Researcher: A glutamate on a short helix, flanked by a tryptophan and two leucines, marks this acidic site on an arthropod ubiquitin-related modifier 1 homolog. The binder is an antibody Fv.

Target: MGTPELKIILEFSAGAELLFGNIKRRELALDGNQKWTIANLLKWMHANILTERPELFLQGDTVRPGILVLINDTDWELLGELDYELQPNDNVLFISTLHGG

Starting design: VH: DVQLQESGPSLVKPSQTLSLTCSVTGDSIAGKSWSWIRKFPGNRLEYMGFVRSRGPASYNPSLKSRISITRDTSKNQYYLDLNSVTTEDTATYYCANGSLAYWGQGTLVTVSA VL: DIVLTQSPATLSVTPGNSVSLSCRASQSGRGPVHWYQQKSHESPRLLIKYNSKRASGIPSRFSGSGSGTDFTLSINSVETEDFGMYFCQQVYGSSVTFGGGTKLEIK

Predicted structure:
Amino acid sequence: MGTPELKIILEFSAGAELLFGNIKRRELALDGNQKWTIANLLKWMHANILTERPELFLQGDTVRPGILVLINDTDWELLGELDYELQPNDNVLFISTLHGG
Amino acid sequence: DVQLQESGPSLVKPSQTLSLTCSVTGDSIAGKSWSWIRKFPGNRLEYMGFVRSRGPASYNPSLKSRISITRDTSKNQYYLDLNSVTTEDTATYYCANGSLAYWGQGTLVTVSA
Amino acid sequence: DIVLTQSPATLSVTPGNSVSLSCRASQSGRGPVHWYQQKSHESPRLLIKYNSKRASGIPSRFSGSGSGTDFTLSINSVETEDFGMYFCQQVYGSSVTFGGGTKLEIK
């Protein structure tokens, strides 16, 4: 058997893409032998693809309050936030929102 | 283990405000989202809304003018207020986490004159 | 609005036999369906998430399938502890919708 992979899609909009080299859509093939949560994904993104100003994307172990997260067009807060376990072909969309700033 | 427990009145008069508390043990409510659901006589479930980890609550549109969900992290509690109740609001009320994986045991609230 | 229609409303079964419970969504493309069990005097319990993935601690006699608008919960060799209400649920955007439920009862 080959090494299993978990394929997901990351998308960025409303300025969030600026923190990731202006790439709006990125397909990932993650290690399928590992359980992937949004928490693990954020750590991986910080280490591997977050190119600029991490404080504009992350606050502690989570996204900063001005970042909306949609998983397959659904608010991640209804799906378990950091504890959401990624499923094959999930689309994770990060949207930057700035208020008053 | 996360445990949720509803508390509040079992009888409310029409036109009054129904106020319930959910006490959470085994985890902090900070940084997570929390929901209210109700079950009517006849076994119909209705999602009422949730309070976000760091943002405004979101409500079922059918309730939006009457409902408020708030939290107090210092007490590790969150709350449901439902204004202007009628007999149609008689139901068992459940608190639950945002993903609906953990539920309280439920509390029956009867709205009657 | 999404409407989830569960059928039948009541299903009578002899323990040991197998059953399938139907959930039909009024619109396609609104994501997966999740299934909950509620026994008498208990709160709802998550059984199946994302159409087919059993929640932790759920016996293998429970399975889920379906896509689009048609979703099924199957119980292979029903046990007496399985009687109660079953609800399908869908979450999309900021909306959470439950089906009307199927009551599973002893024949």

How do they meet?

Modeller: All the structures and binding effects here come from computation, not measurement. Numbering is sequential along each chain; antibody residues carry VH or VL, and the rest are the target's.

That glutamate, Glu77, hydrogen-bonds with VH Ser33 and VH Ser53 and lies against VH Arg52, which salt-bridges Asp75. VH Phe50, VL Val91 and VL Val96 surround Leu78, while VL Tyr92 and VL Gly93 hold the loop from Asp73 to Asp75. Each variant is built on the best design so far, the reference, and compared with it.

Researcher: What does VH S99M with VL Y50V do?

Modeller: It gives a predicted loss. Methionine adds Gly80 to the serine's contact with Leu79, while valine keeps the tyrosine's Gln87 contact but misses Tyr84. Their effects cannot be separated.

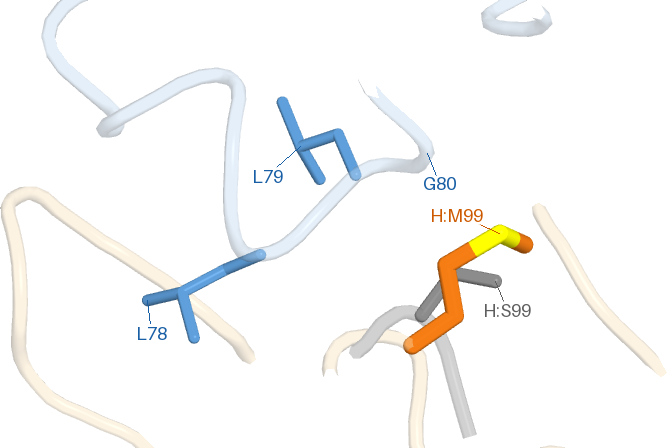
VH S99M beside Leu78, Leu79 and Gly80, with the old side chain gray, the new one orange and target residues blue. These views use one predicted model apiece and draw its polar contacts as dashes; only those that persist from model to model count as bonds in the text.

Researcher: And VH S99N with VL K53Q?

Modeller: That is a predicted gain and becomes the reference. Asparagine rests against both Leu79 and Gly80. Glutamine trades the lysine's Glu85 salt bridge for a hydrogen bond to Gln87. Either amide could be responsible.

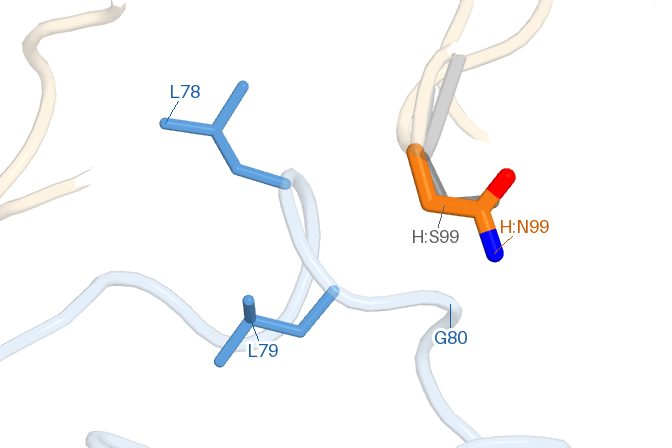
VH S99N with Leu78, Leu79 and Gly80.

Researcher: How about VH G98I with VL Y50W?

Modeller: It is a far poorer predicted binder. Isoleucine presses on Glu77 and Leu78, which glycine only grazes, and tryptophan exchanges Gln87 for Leu79. VH Ser33 loses its backbone bond to Glu81 and its packing against Glu77, suggesting that the added bulk disturbs the fit.

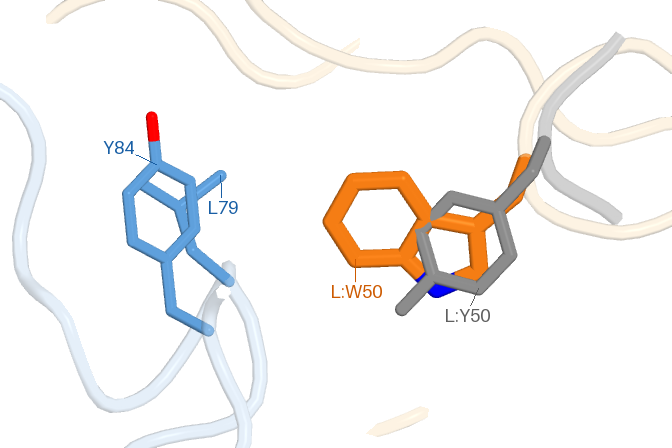
VL Y50W near Leu79 and Tyr84, with the old binder overlaid on the new pose.

Researcher: VH N99W with VL Y92H?

Modeller: The predicted loss is large. Tryptophan adds contact with Leu78, but histidine gives up the tyrosine's hydrogen bond and packing at Asp73. The VL contacts with Gln87 also go, and extra hydrophobic contact apparently cannot compensate.

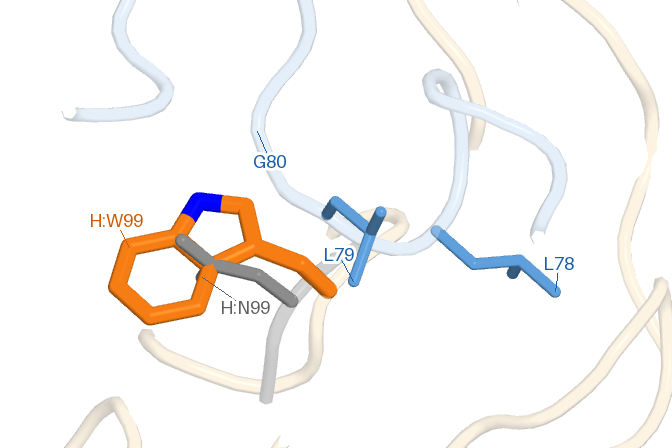
VH N99W alongside Leu78, Leu79 and Gly80.

Researcher: What happens with VH G98L and VL Y50M?

Modeller: The pair is computed to be strongly unfavorable. Leucine meets Glu77, and methionine reaches Leu79 instead of Gln87. VH Ser33 loses the same contacts as in the isoleucine variant, so VH position 98 may have little room, though both variants also replace VL Tyr50.

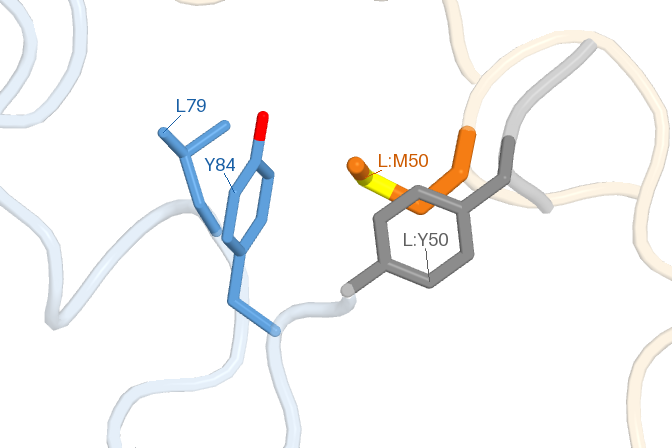
VL Y50M near Leu79 and Tyr84, with the old binder superimposed on the new pose.

Researcher: And VH S33N/R54Y?

Modeller: It brings a large predicted loss. In the reference, the serine bonds to Glu77 and Glu81, and the arginine to the Val63 backbone. The variant cannot be placed reliably on the target, so its contacts offer no explanation.

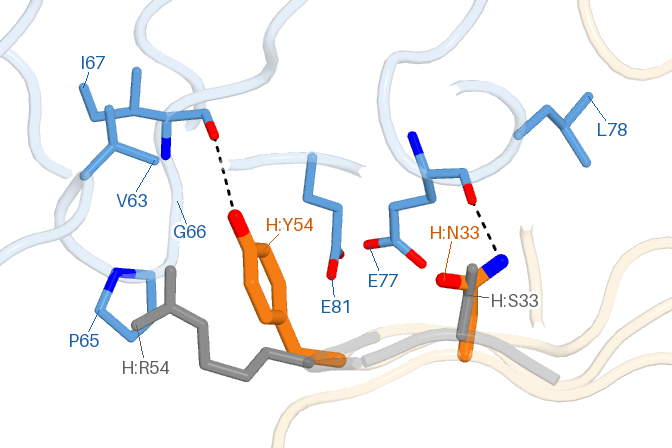
VH S33N/R54Y with target residues including Val63, Pro65, Glu77 and Glu81.

Researcher: What about VH K32R/S33G?

Modeller: This is a better predicted binder, and the new reference. Where lysine hardly reaches the target, arginine salt-bridges Glu81 and Asp83, its broad guanidinium plausibly suiting neighboring carboxylates. Glycine gives up the serine hydroxyl but bonds to Glu77 and Glu81 through its backbone. VH Arg54 also gains bonds to Glu77 and the Arg64 backbone. Neither replacement can take sole credit.

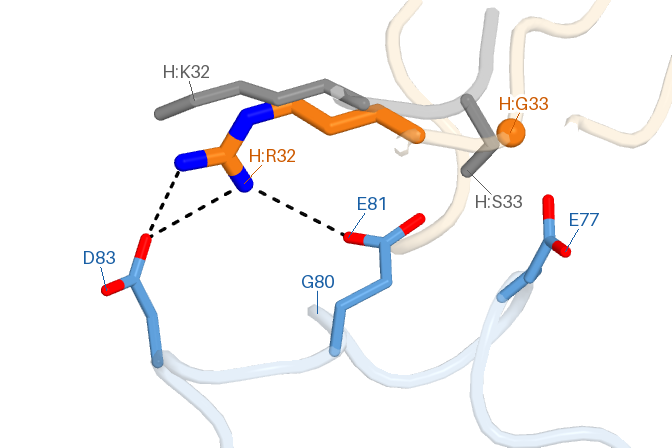
VH K32R/S33G beside Glu77, Gly80, Glu81 and Asp83.

Researcher: VH S53K with VL V91A?

Modeller: That is computed to be unfavorable. Lysine keeps the backbone bond to Glu77 but loses the one from serine's hydroxyl. Alanine seems too short to cover Leu78 as valine does, and VH Arg32 lets go of Glu81.

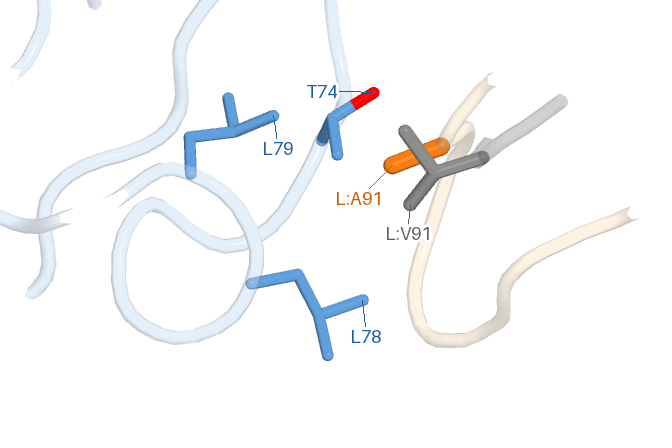
VL V91A with Thr74, Leu78 and Leu79.

Researcher: Suppose VH S53K comes with VL Y92D instead?

Modeller: Then the predicted loss is large. The hydroxyl bond to Glu77 disappears again, with no salt bridge from lysine in exchange. Aspartate drops the tyrosine's hold on Asp73, perhaps repelled by it, although VL Arg30 now pairs with that residue.

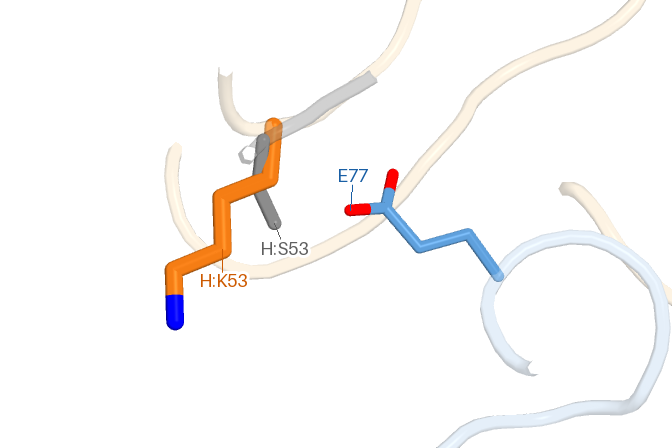
VH S53K next to Glu77.

Researcher: How does VH N99P with VL S95T fare?

Modeller: Predicted binding is essentially unchanged, so the reference stays. Proline retains the contacts with Leu79 and Gly80 and adds Leu78. Threonine, like serine, only brushes Leu78.

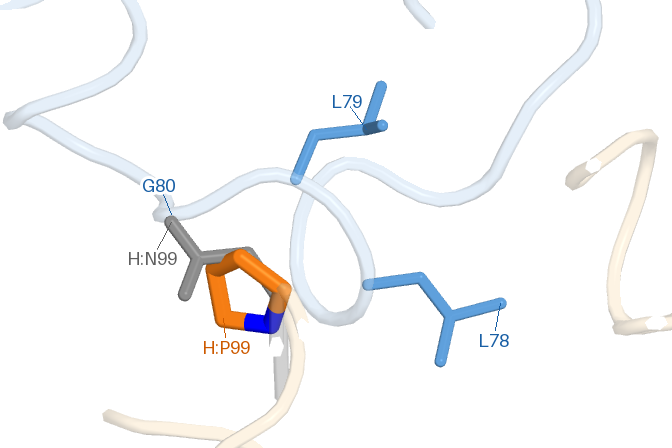
VH N99P beside Leu78, Leu79 and Gly80.

Researcher: And VH N99P with VL Y92D?

Modeller: It is a poorer predicted binder. Proline still lies against Leu79 and Gly80, but aspartate loses Asp73, as does the neighboring VL Gly93 backbone. Since proline is tolerated in the previous variant, VL Y92D is the likelier cause.

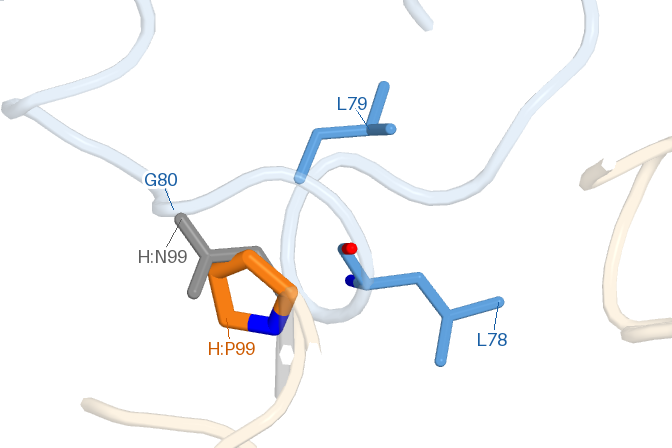
VH N99P in this variant, with Leu78, Leu79 and Gly80.

Researcher: What of VH S53K with VL Q53E?

Modeller: The combination is computed to be very unfavorable. Lysine again lacks serine's side-chain bond to Glu77. Glutamate abandons Gln87 and sits near Glu85, where like charges probably repel. The salt bridge from VH Arg32 to Glu81 also breaks.

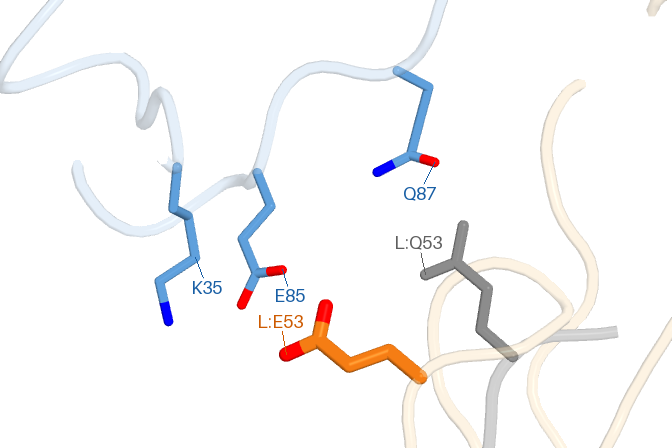
VL Q53E with the target's Lys35, Glu85 and Gln87.

Researcher: VH R52Y with VL Y50T?

Modeller: A large predicted loss follows, and the antibody shifts on the target. The new tyrosine meets Leu70 and has no charge to reproduce arginine's Asp75 salt bridge. Threonine leaves Tyr84 and Gln87 and only skims Gly80.

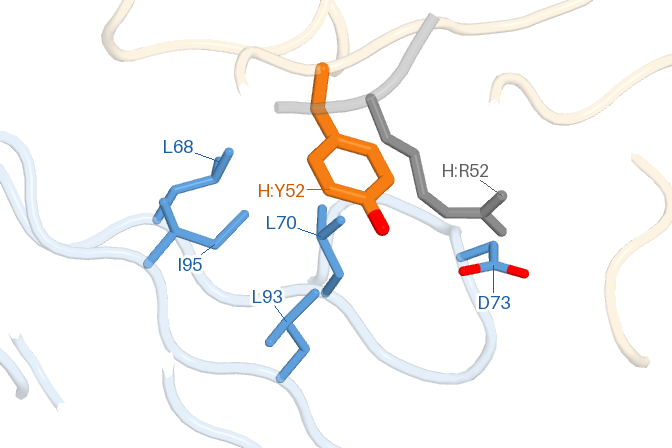
VH R52Y near Leu68, Leu70 and Asp73, with the old binder overlaid on the new pose.

Researcher: How about VH R54D with VL Y92D?

Modeller: That gives a predicted loss. The arginine bonds to the backbone of Val63, Arg64 and Pro65, whereas aspartate, whose side chain cannot donate such bonds, finds no lasting contact. The VL replacement again forfeits Asp73.

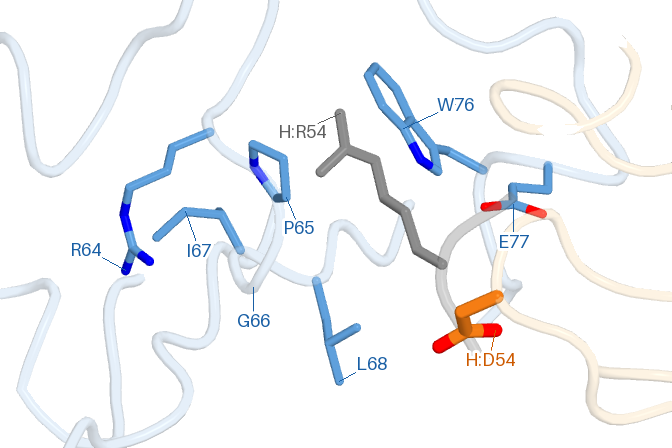
VH R54D with target residues including Arg64, Pro65 and Glu77.

Researcher: And VH R32K with VL V91Y?

Modeller: This is computed to be unfavorable. Lysine touches Glu81 but makes neither of arginine's salt bridges. Tyrosine extends beyond valine's Leu78 contact to Thr74 and Leu79, yet VL Tyr92 and VL Gly93 lose Asp73, possibly because the ring displaces their loop.

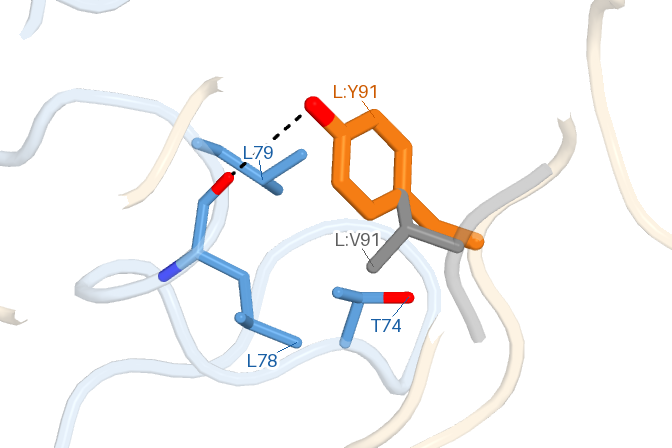
VL V91Y beside Thr74, Leu78 and Leu79.

Researcher: What does VL Y50N/G93S do?

Modeller: Predicted binding stays about level, and the reference stands. Asparagine keeps Gln87 but not Tyr84, suggesting the aromatic ring is dispensable. Serine preserves glycine's backbone bonds to Asp73, Thr74 and Asp75.

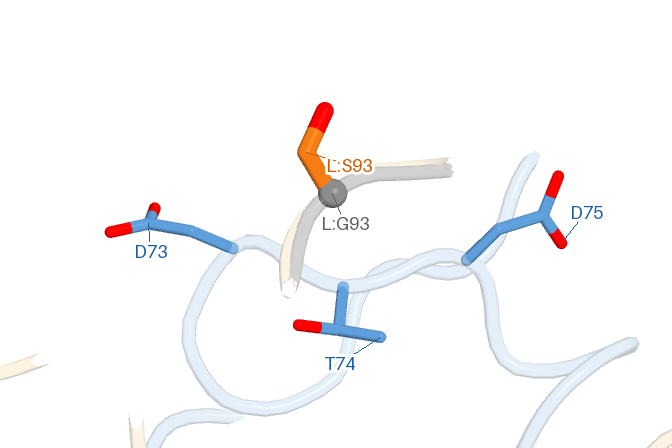
VL G93S with Asp73, Thr74 and Asp75.

Researcher: Which design is best overall?

Modeller: The one carrying VH K32R/S33G/S99N and VL K53Q. It is a far better predicted binder than the start, with a confidently modelled interface.

Final design: VH: DVQLQESGPSLVKPSQTLSLTCSVTGDSIAGRGWSWIRKFPGNRLEYMGFVRSRGPASYNPSLKSRISITRDTSKNQYYLDLNSVTTEDTATYYCANGNLAYWGQGTLVTVSA VL: DIVLTQSPATLSVTPGNSVSLSCRASQSGRGPVHWYQQKSHESPRLLIKYNSQRASGIPSRFSGSGSGTDFTLSINSVETEDFGMYFCQQVYGSSVTFGGGTKLEIK

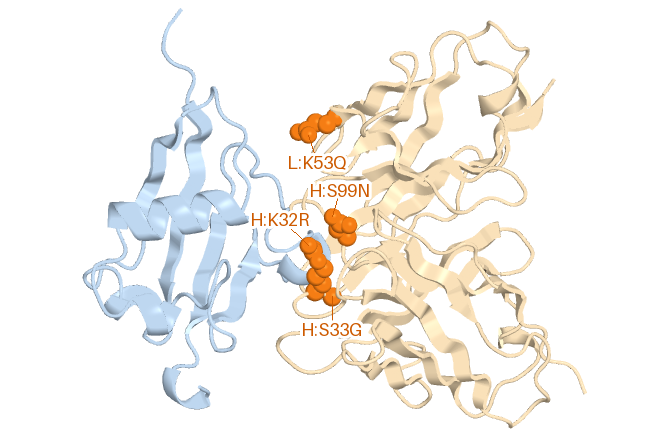
The whole final complex, with the target pale blue, the binder pale orange and side chains that differ from the start as orange spheres.

Researcher: So what does this target want from a binder?

Modeller: Because the replacements come in pairs, preferences at single positions are inferences. The predictions favor arginine at VH 32 for Glu81 and Asp83, at VH 52 for Asp75, and at VH 54 for the backbone from Val63 to Pro65. Around Glu77 they favor small residues: VH Gly33, VH Ser53 and VH Gly98.

Leu78 is best left among the hydrophobic VH Phe50, VL Val91 and VL Val96, and Asp73 with VL Tyr92 and the backbone of VL 93. Asparagine or proline suits VH 99 beside Leu79. Near Gln87, glutamine fits VL 53, and tyrosine or asparagine fits VL 50.

The predictions disfavor new carboxylates facing this acidic surface and added bulk against the helix. Positive charge alone does not seem enough, since every variant with lysine at VH 53 is a predicted loss.